Scientist: The target is an AA1-like domain-containing protein from Cryomyces minteri, or possibly one domain of it: MRLAALASSTLFTLATAAPVLEKRFVEETPWHLTKFFAFTAAPGPDGVSAISFHFCDTNAGIEVETECSRTLPPGSGRSPVDPDTYYPCKNATVRFQFKGCREELQGFFQARRVGPPGLDVVTAFGSANTTLQIVESDAGTKAWSKSIDVPITALIA

The starting design is an 85-residue minibinder: EVELRATNARKSESPDRTEWIYDLEPGLRLIVVARRPAKPGEPVPGSVFVKRPNRLRMYQVEVRFNRDGSVTLTRGDQKVIVRHP

Where do they meet?

Colleague: The binder's strands lie against the target's helix around L21 and E22, the following loop with F25, the loop from N59 to E63, and a nonpolar patch including V122 and L155. Every structure and binding verdict here is a computed prediction, not a measurement.

Scientist: Take the starting design as the incumbent, the best so far. Is the binder mutation S47I likely to make it stickier toward the target?

Colleague: No, likely far less sticky. S47, on the binder's fifth strand, pairs backbone to backbone with the target's A60 and makes a further hydrogen bond to that backbone. With isoleucine, no reliable complex is predicted. A branched side chain may crowd this close approach.

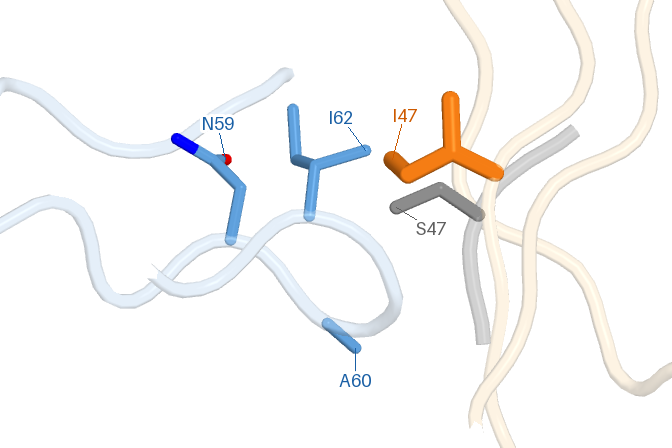
S47I beside target N59, A60 and I62, with the old side chain gray, the new one orange and target residues blue. The close-ups each come from a single predicted structure, whose polar contacts are dashed; some don't hold up in repeat predictions, and the text doesn't count them.

Scientist: Explain what Y59S, on the sixth strand, does to binding.

Colleague: It is predicted to impair binding. The binder's Y59 rests against target E22 and F25, while serine keeps only F25. Binder R57 and R75 pick up contacts along the target's loop, but these apparently cannot replace the ring's broad surface.

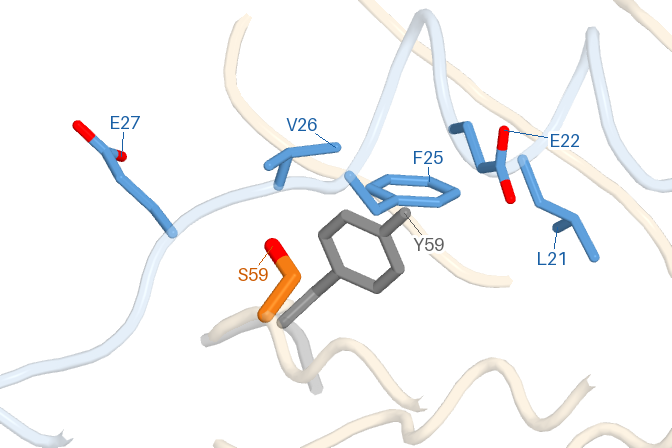
Y59S with target E22, F25 and their neighbors.

Scientist: Assuming the A34V candidate were built, would it beat the incumbent?

Colleague: Probably not; they'd be about even. Alanine and valine alike only graze target G61 from the fourth strand, so the added bulk has little to grip. A new contact between binder E25 and target T16 brings no evident benefit, and the incumbent stays.

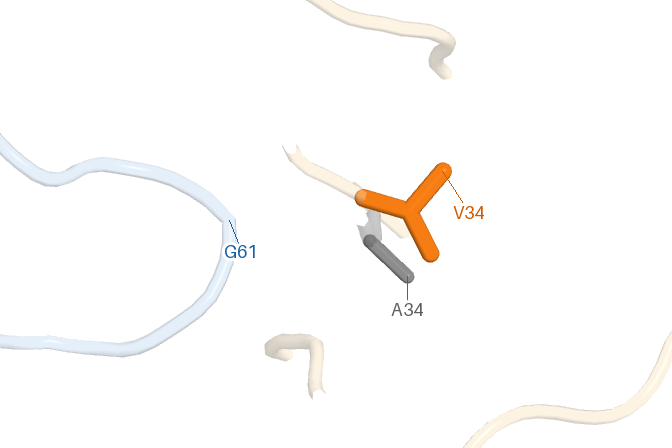
A34V next to target G61.

Scientist: If R35F, one position along, were the only difference, would binding remain the same?

Colleague: No, it is expected to decrease sharply. The binder's R35 forms a salt bridge with target E63. Phenylalanine has no charge to offer that carboxylate, and the candidate finds no dependable pose.

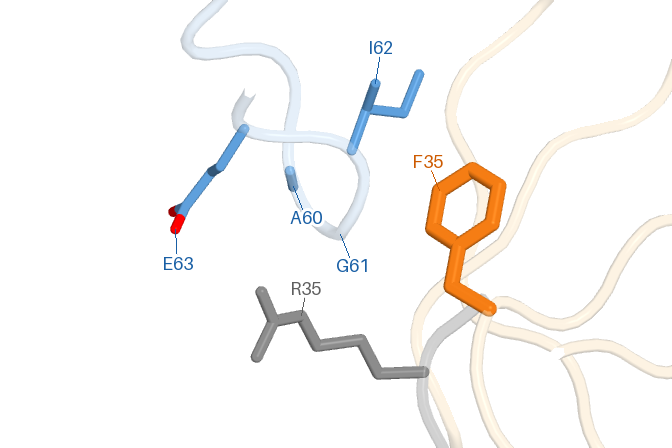
R35F by the target loop from A60 to E63.

Scientist: If S47M were made, would binding suffer?

Colleague: Yes, badly, according to the prediction. The serine's hydrogen bonding to target A60 gives way to an uncertain placement of the whole binder. Methionine is flexible and unbranched at its base, so branching alone seems not to be the trouble here. Extra size or the missing hydroxyl could be.

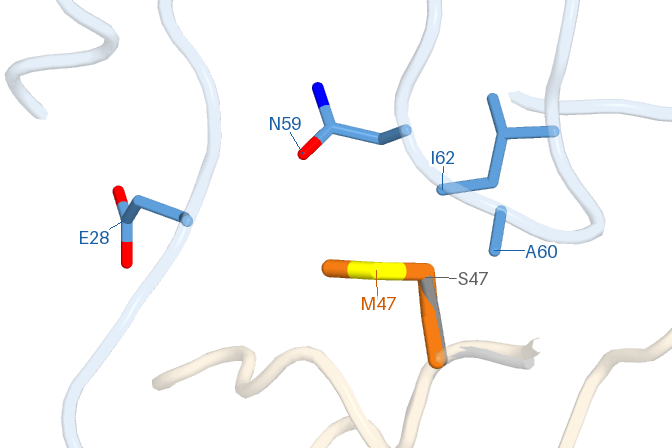
S47M overlaid on the incumbent's pose, with target E28, N59, A60 and I62.

Scientist: Is G46L, just before that serine, likely to make the binder stickier?

Colleague: No, likely much less sticky. G46 only brushes target A60, yet with leucine the complex cannot be placed with confidence. So light a contact does not explain the loss. Glycine may leave necessary room, or permit a backbone shape that positions S47.

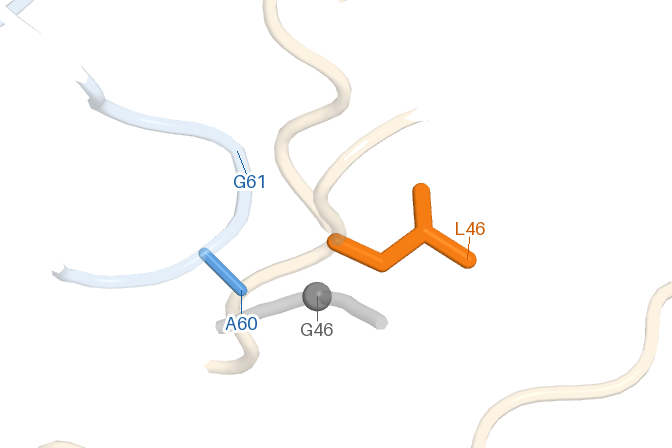
G46L overlaid on the incumbent's pose, near target A60 and G61.

Scientist: Explain what L30W, on the fourth strand, does to binding.

Colleague: It severely impairs predicted binding. The binder's L30 nestles against L21 on the target's helix, and tryptophan leaves no convincing docked arrangement. Both side chains are hydrophobic, so the likely problem is fitting a large, rigid ring into a leucine's space.

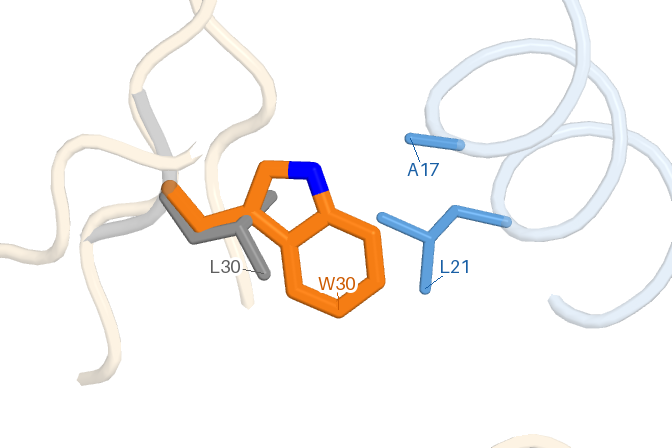
L30W overlaid on the incumbent's pose, with target A17 and L21.

Scientist: Assuming the M58N candidate were built, would it outdo the incumbent?

Colleague: Probably not; it would fall far short. M58, on the sixth strand, lies against target E28 and N59. With asparagine, the binding mode becomes uncertain. Even polar residues offer carbon surface to pack against, and a shorter, polar side chain presumably cannot cover it as methionine does.

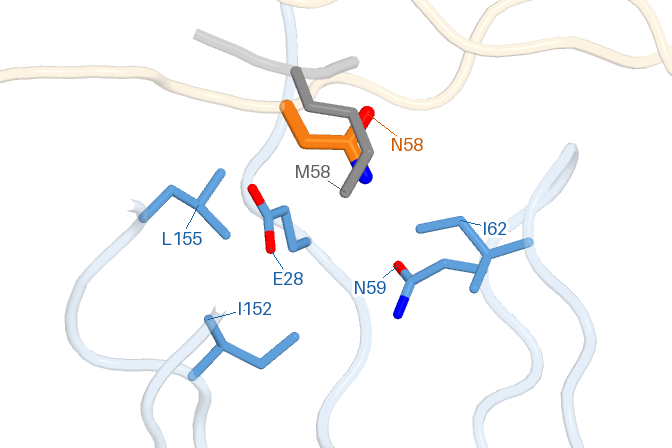
M58N among target E28, N59, I62, I152 and L155.

Scientist: If S47W were the only change, would binding remain the same?

Colleague: No, it is predicted to drop steeply. Again no trustworthy pose replaces the one in which serine bonds to target A60. Branched, flexible and aromatic replacements all fare alike. Each is larger than serine and lacks its hydroxyl, so they cannot tell us which feature matters more.

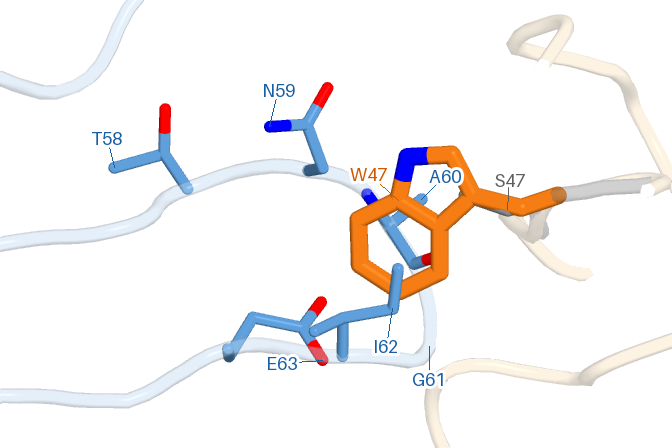
S47W overlaid on the incumbent's pose, along target T58 to E63.

Scientist: If R35H were made, would binding suffer?

Colleague: Yes, heavily, in the model. The arginine's salt bridge to target E63 is gone, and no credible complex emerges. Histidine is polar, but shorter and mostly uncharged at neutral pH. Taken with phenylalanine, this suggests the position needs positive charge with reach.

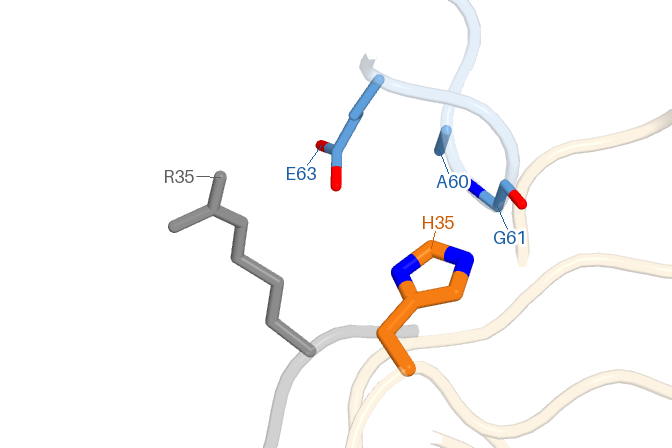
R35H with target A60, G61 and E63.

Scientist: Is E19R, on the third strand, likely to make the binder stickier?

Colleague: No, likely about unchanged. The binder's E19 touches target G118 and hydrogen-bonds to its backbone. Arginine leans on target P116 instead, while binder Y59 gains contact with target E27. Tolerating a charge reversal suggests this spot contributes little. The starting design remains the incumbent.

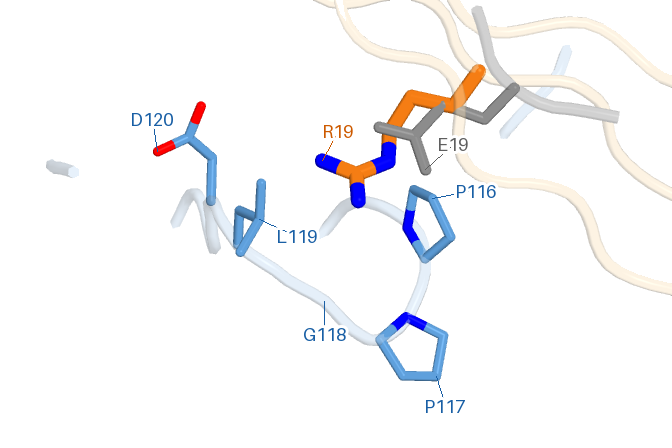
E19R beside the target stretch from P116 to D120.

Scientist: Explain what F49K, on the fifth strand, does to binding.

Colleague: It is expected to impair binding greatly. The binder's F49 sits among target I62, V122 and L155, all hydrophobic. The lysine candidate has no well-defined pose, plausibly because it removes the ring's packing and puts a charge among greasy side chains.

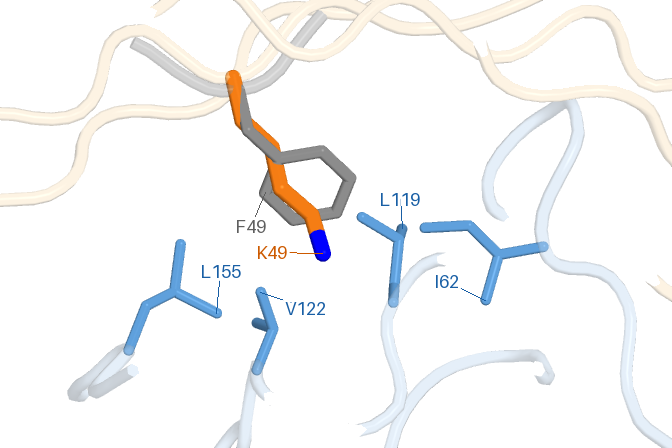
F49K overlaid on the incumbent's pose, with target I62, L119, V122 and L155.

Scientist: Assuming R75Y, on the seventh strand, were built, would it beat the incumbent?

Colleague: Most likely, yes, and it becomes the new incumbent. The binder's R75 lies against target F25 and forms a salt bridge with E27. Tyrosine gives up both to contact target L21. The pose shifts, and binder Q60 loses its hydrogen bond to target N59. The new hydrophobic contact may help, but the contacts alone don't explain the gain. This salt bridge, at least, appears dispensable.

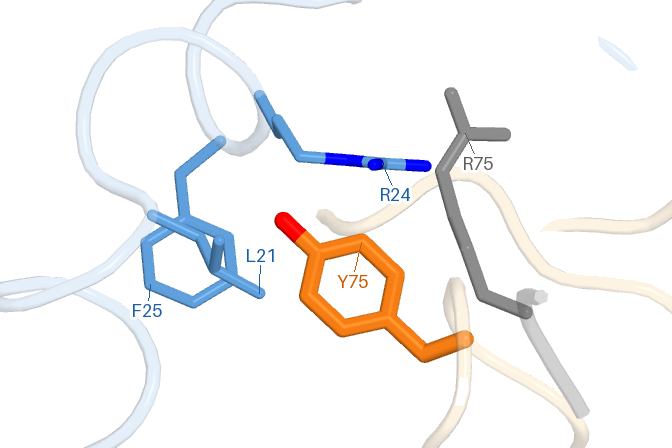
R75Y with target L21, R24 and F25, the earlier binder overlaid on the candidate's pose.

Scientist: If Y75S were the only difference from that incumbent, would binding remain the same?

Colleague: No, it is predicted to increase, so serine is carried forward. It trades the tyrosine's contact with target L21 for a hydrogen bond to the backbone of R24 and contact with F25. The pose shifts again: binder Q60 recovers its bond to target N59, and binder I31 meets target D120. Both neutral residues outperform arginine here, and the smaller may let the loop settle closer.

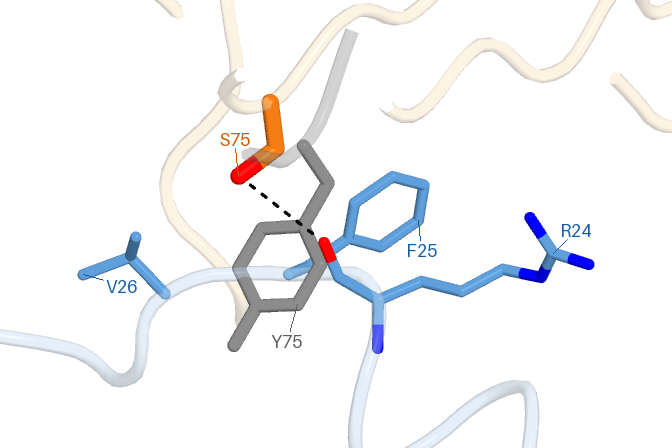
Y75S with target R24, F25 and V26, the earlier binder overlaid on the candidate's pose.

Scientist: If Q78W, on the eighth strand, were added, would binding suffer?

Colleague: No, predicted binding actually improves, and this candidate takes over. The binder's Q78 leans only on target R24. Tryptophan spreads across V20, R24 and F25 and hydrogen-bonds to the backbone of L21. Its broad ring and NH donor seem well suited to the end of this helix. Elsewhere, binder S12, V50 and Y59 gain contacts while R10 and R17 lose some, so the ring may not account for everything.

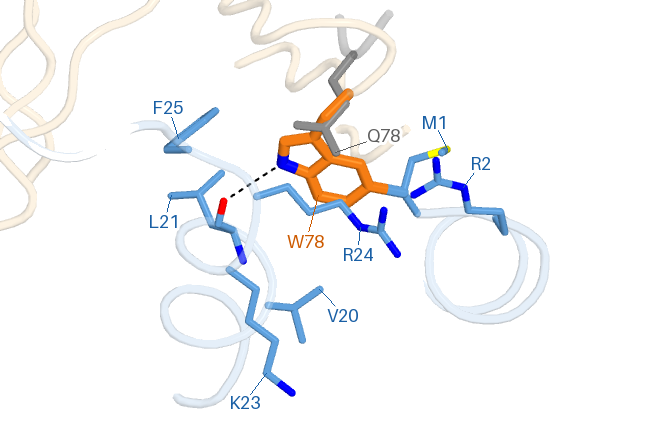
Q78W with target V20, L21, R24, F25 and nearby residues.

Scientist: Is L73S, on the seventh strand, likely to make the binder stickier?

Colleague: No, likely far less sticky than the incumbent. The binder's L73 presses on target F25, whereas serine holds no lasting contact with the target. Binder V48 also loses F25, and W78 loses its hydrogen bond to target L21. The leucine probably supports a whole hydrophobic cluster around that phenylalanine.

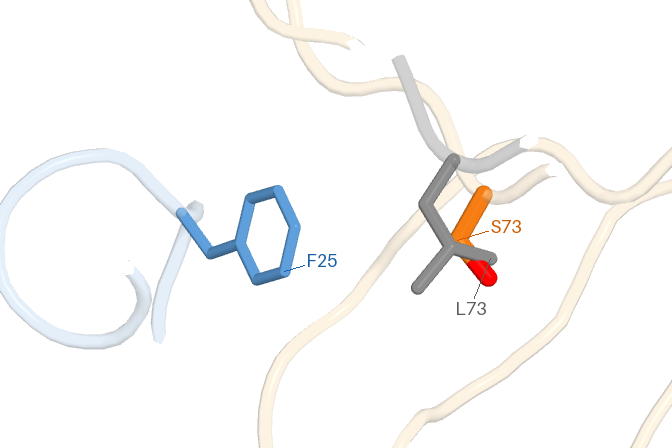
L73S next to target F25.

Scientist: Which design comes out best overall?

Colleague: The one carrying R75S+Q78W, which is predicted to bind far better than the start, with a confidently modelled interface: EVELRATNARKSESPDRTEWIYDLEPGLRLIVVARRPAKPGEPVPGSVFVKRPNRLRMYQVEVRFNRDGSVTLTSGDWKVIVRHP

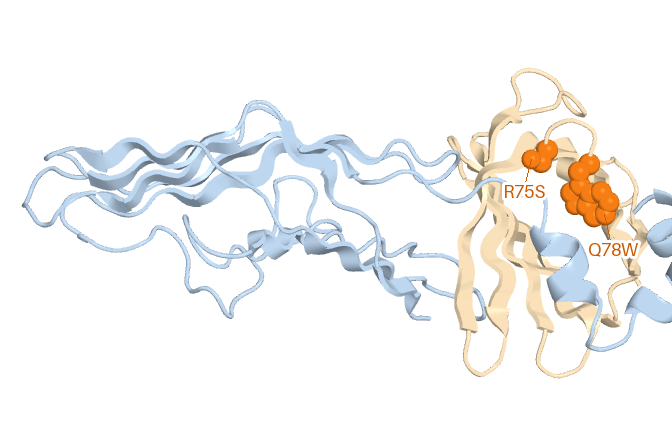
The final complex, target pale blue and binder pale orange, with side chains that differ from the start as orange spheres.

Scientist: So what does this target want from a binder?

Colleague: The predictions favor a hydrophobic enclosure for the target's L21 and F25: leucines at binder positions 30 and 73, tyrosine at 59 and tryptophan at 78, with a small serine at 75 bonding to the loop's backbone. They also favor binder F49 against the target's I62, V122 and L155, and binder M58 against its E28 and N59. Along the target's A60 to E63, the binder does best keeping G46, the hydrogen-bonding S47 and the long, positive R35.

Binder positions 19 and 34 tolerate the changes tried, without benefit. The predictions argue against bulk at 46 or 47, an oversized ring at 30, a charge at 49, short polar side chains at 58, 59 or 73, and giving up the salt bridge to the target's E63.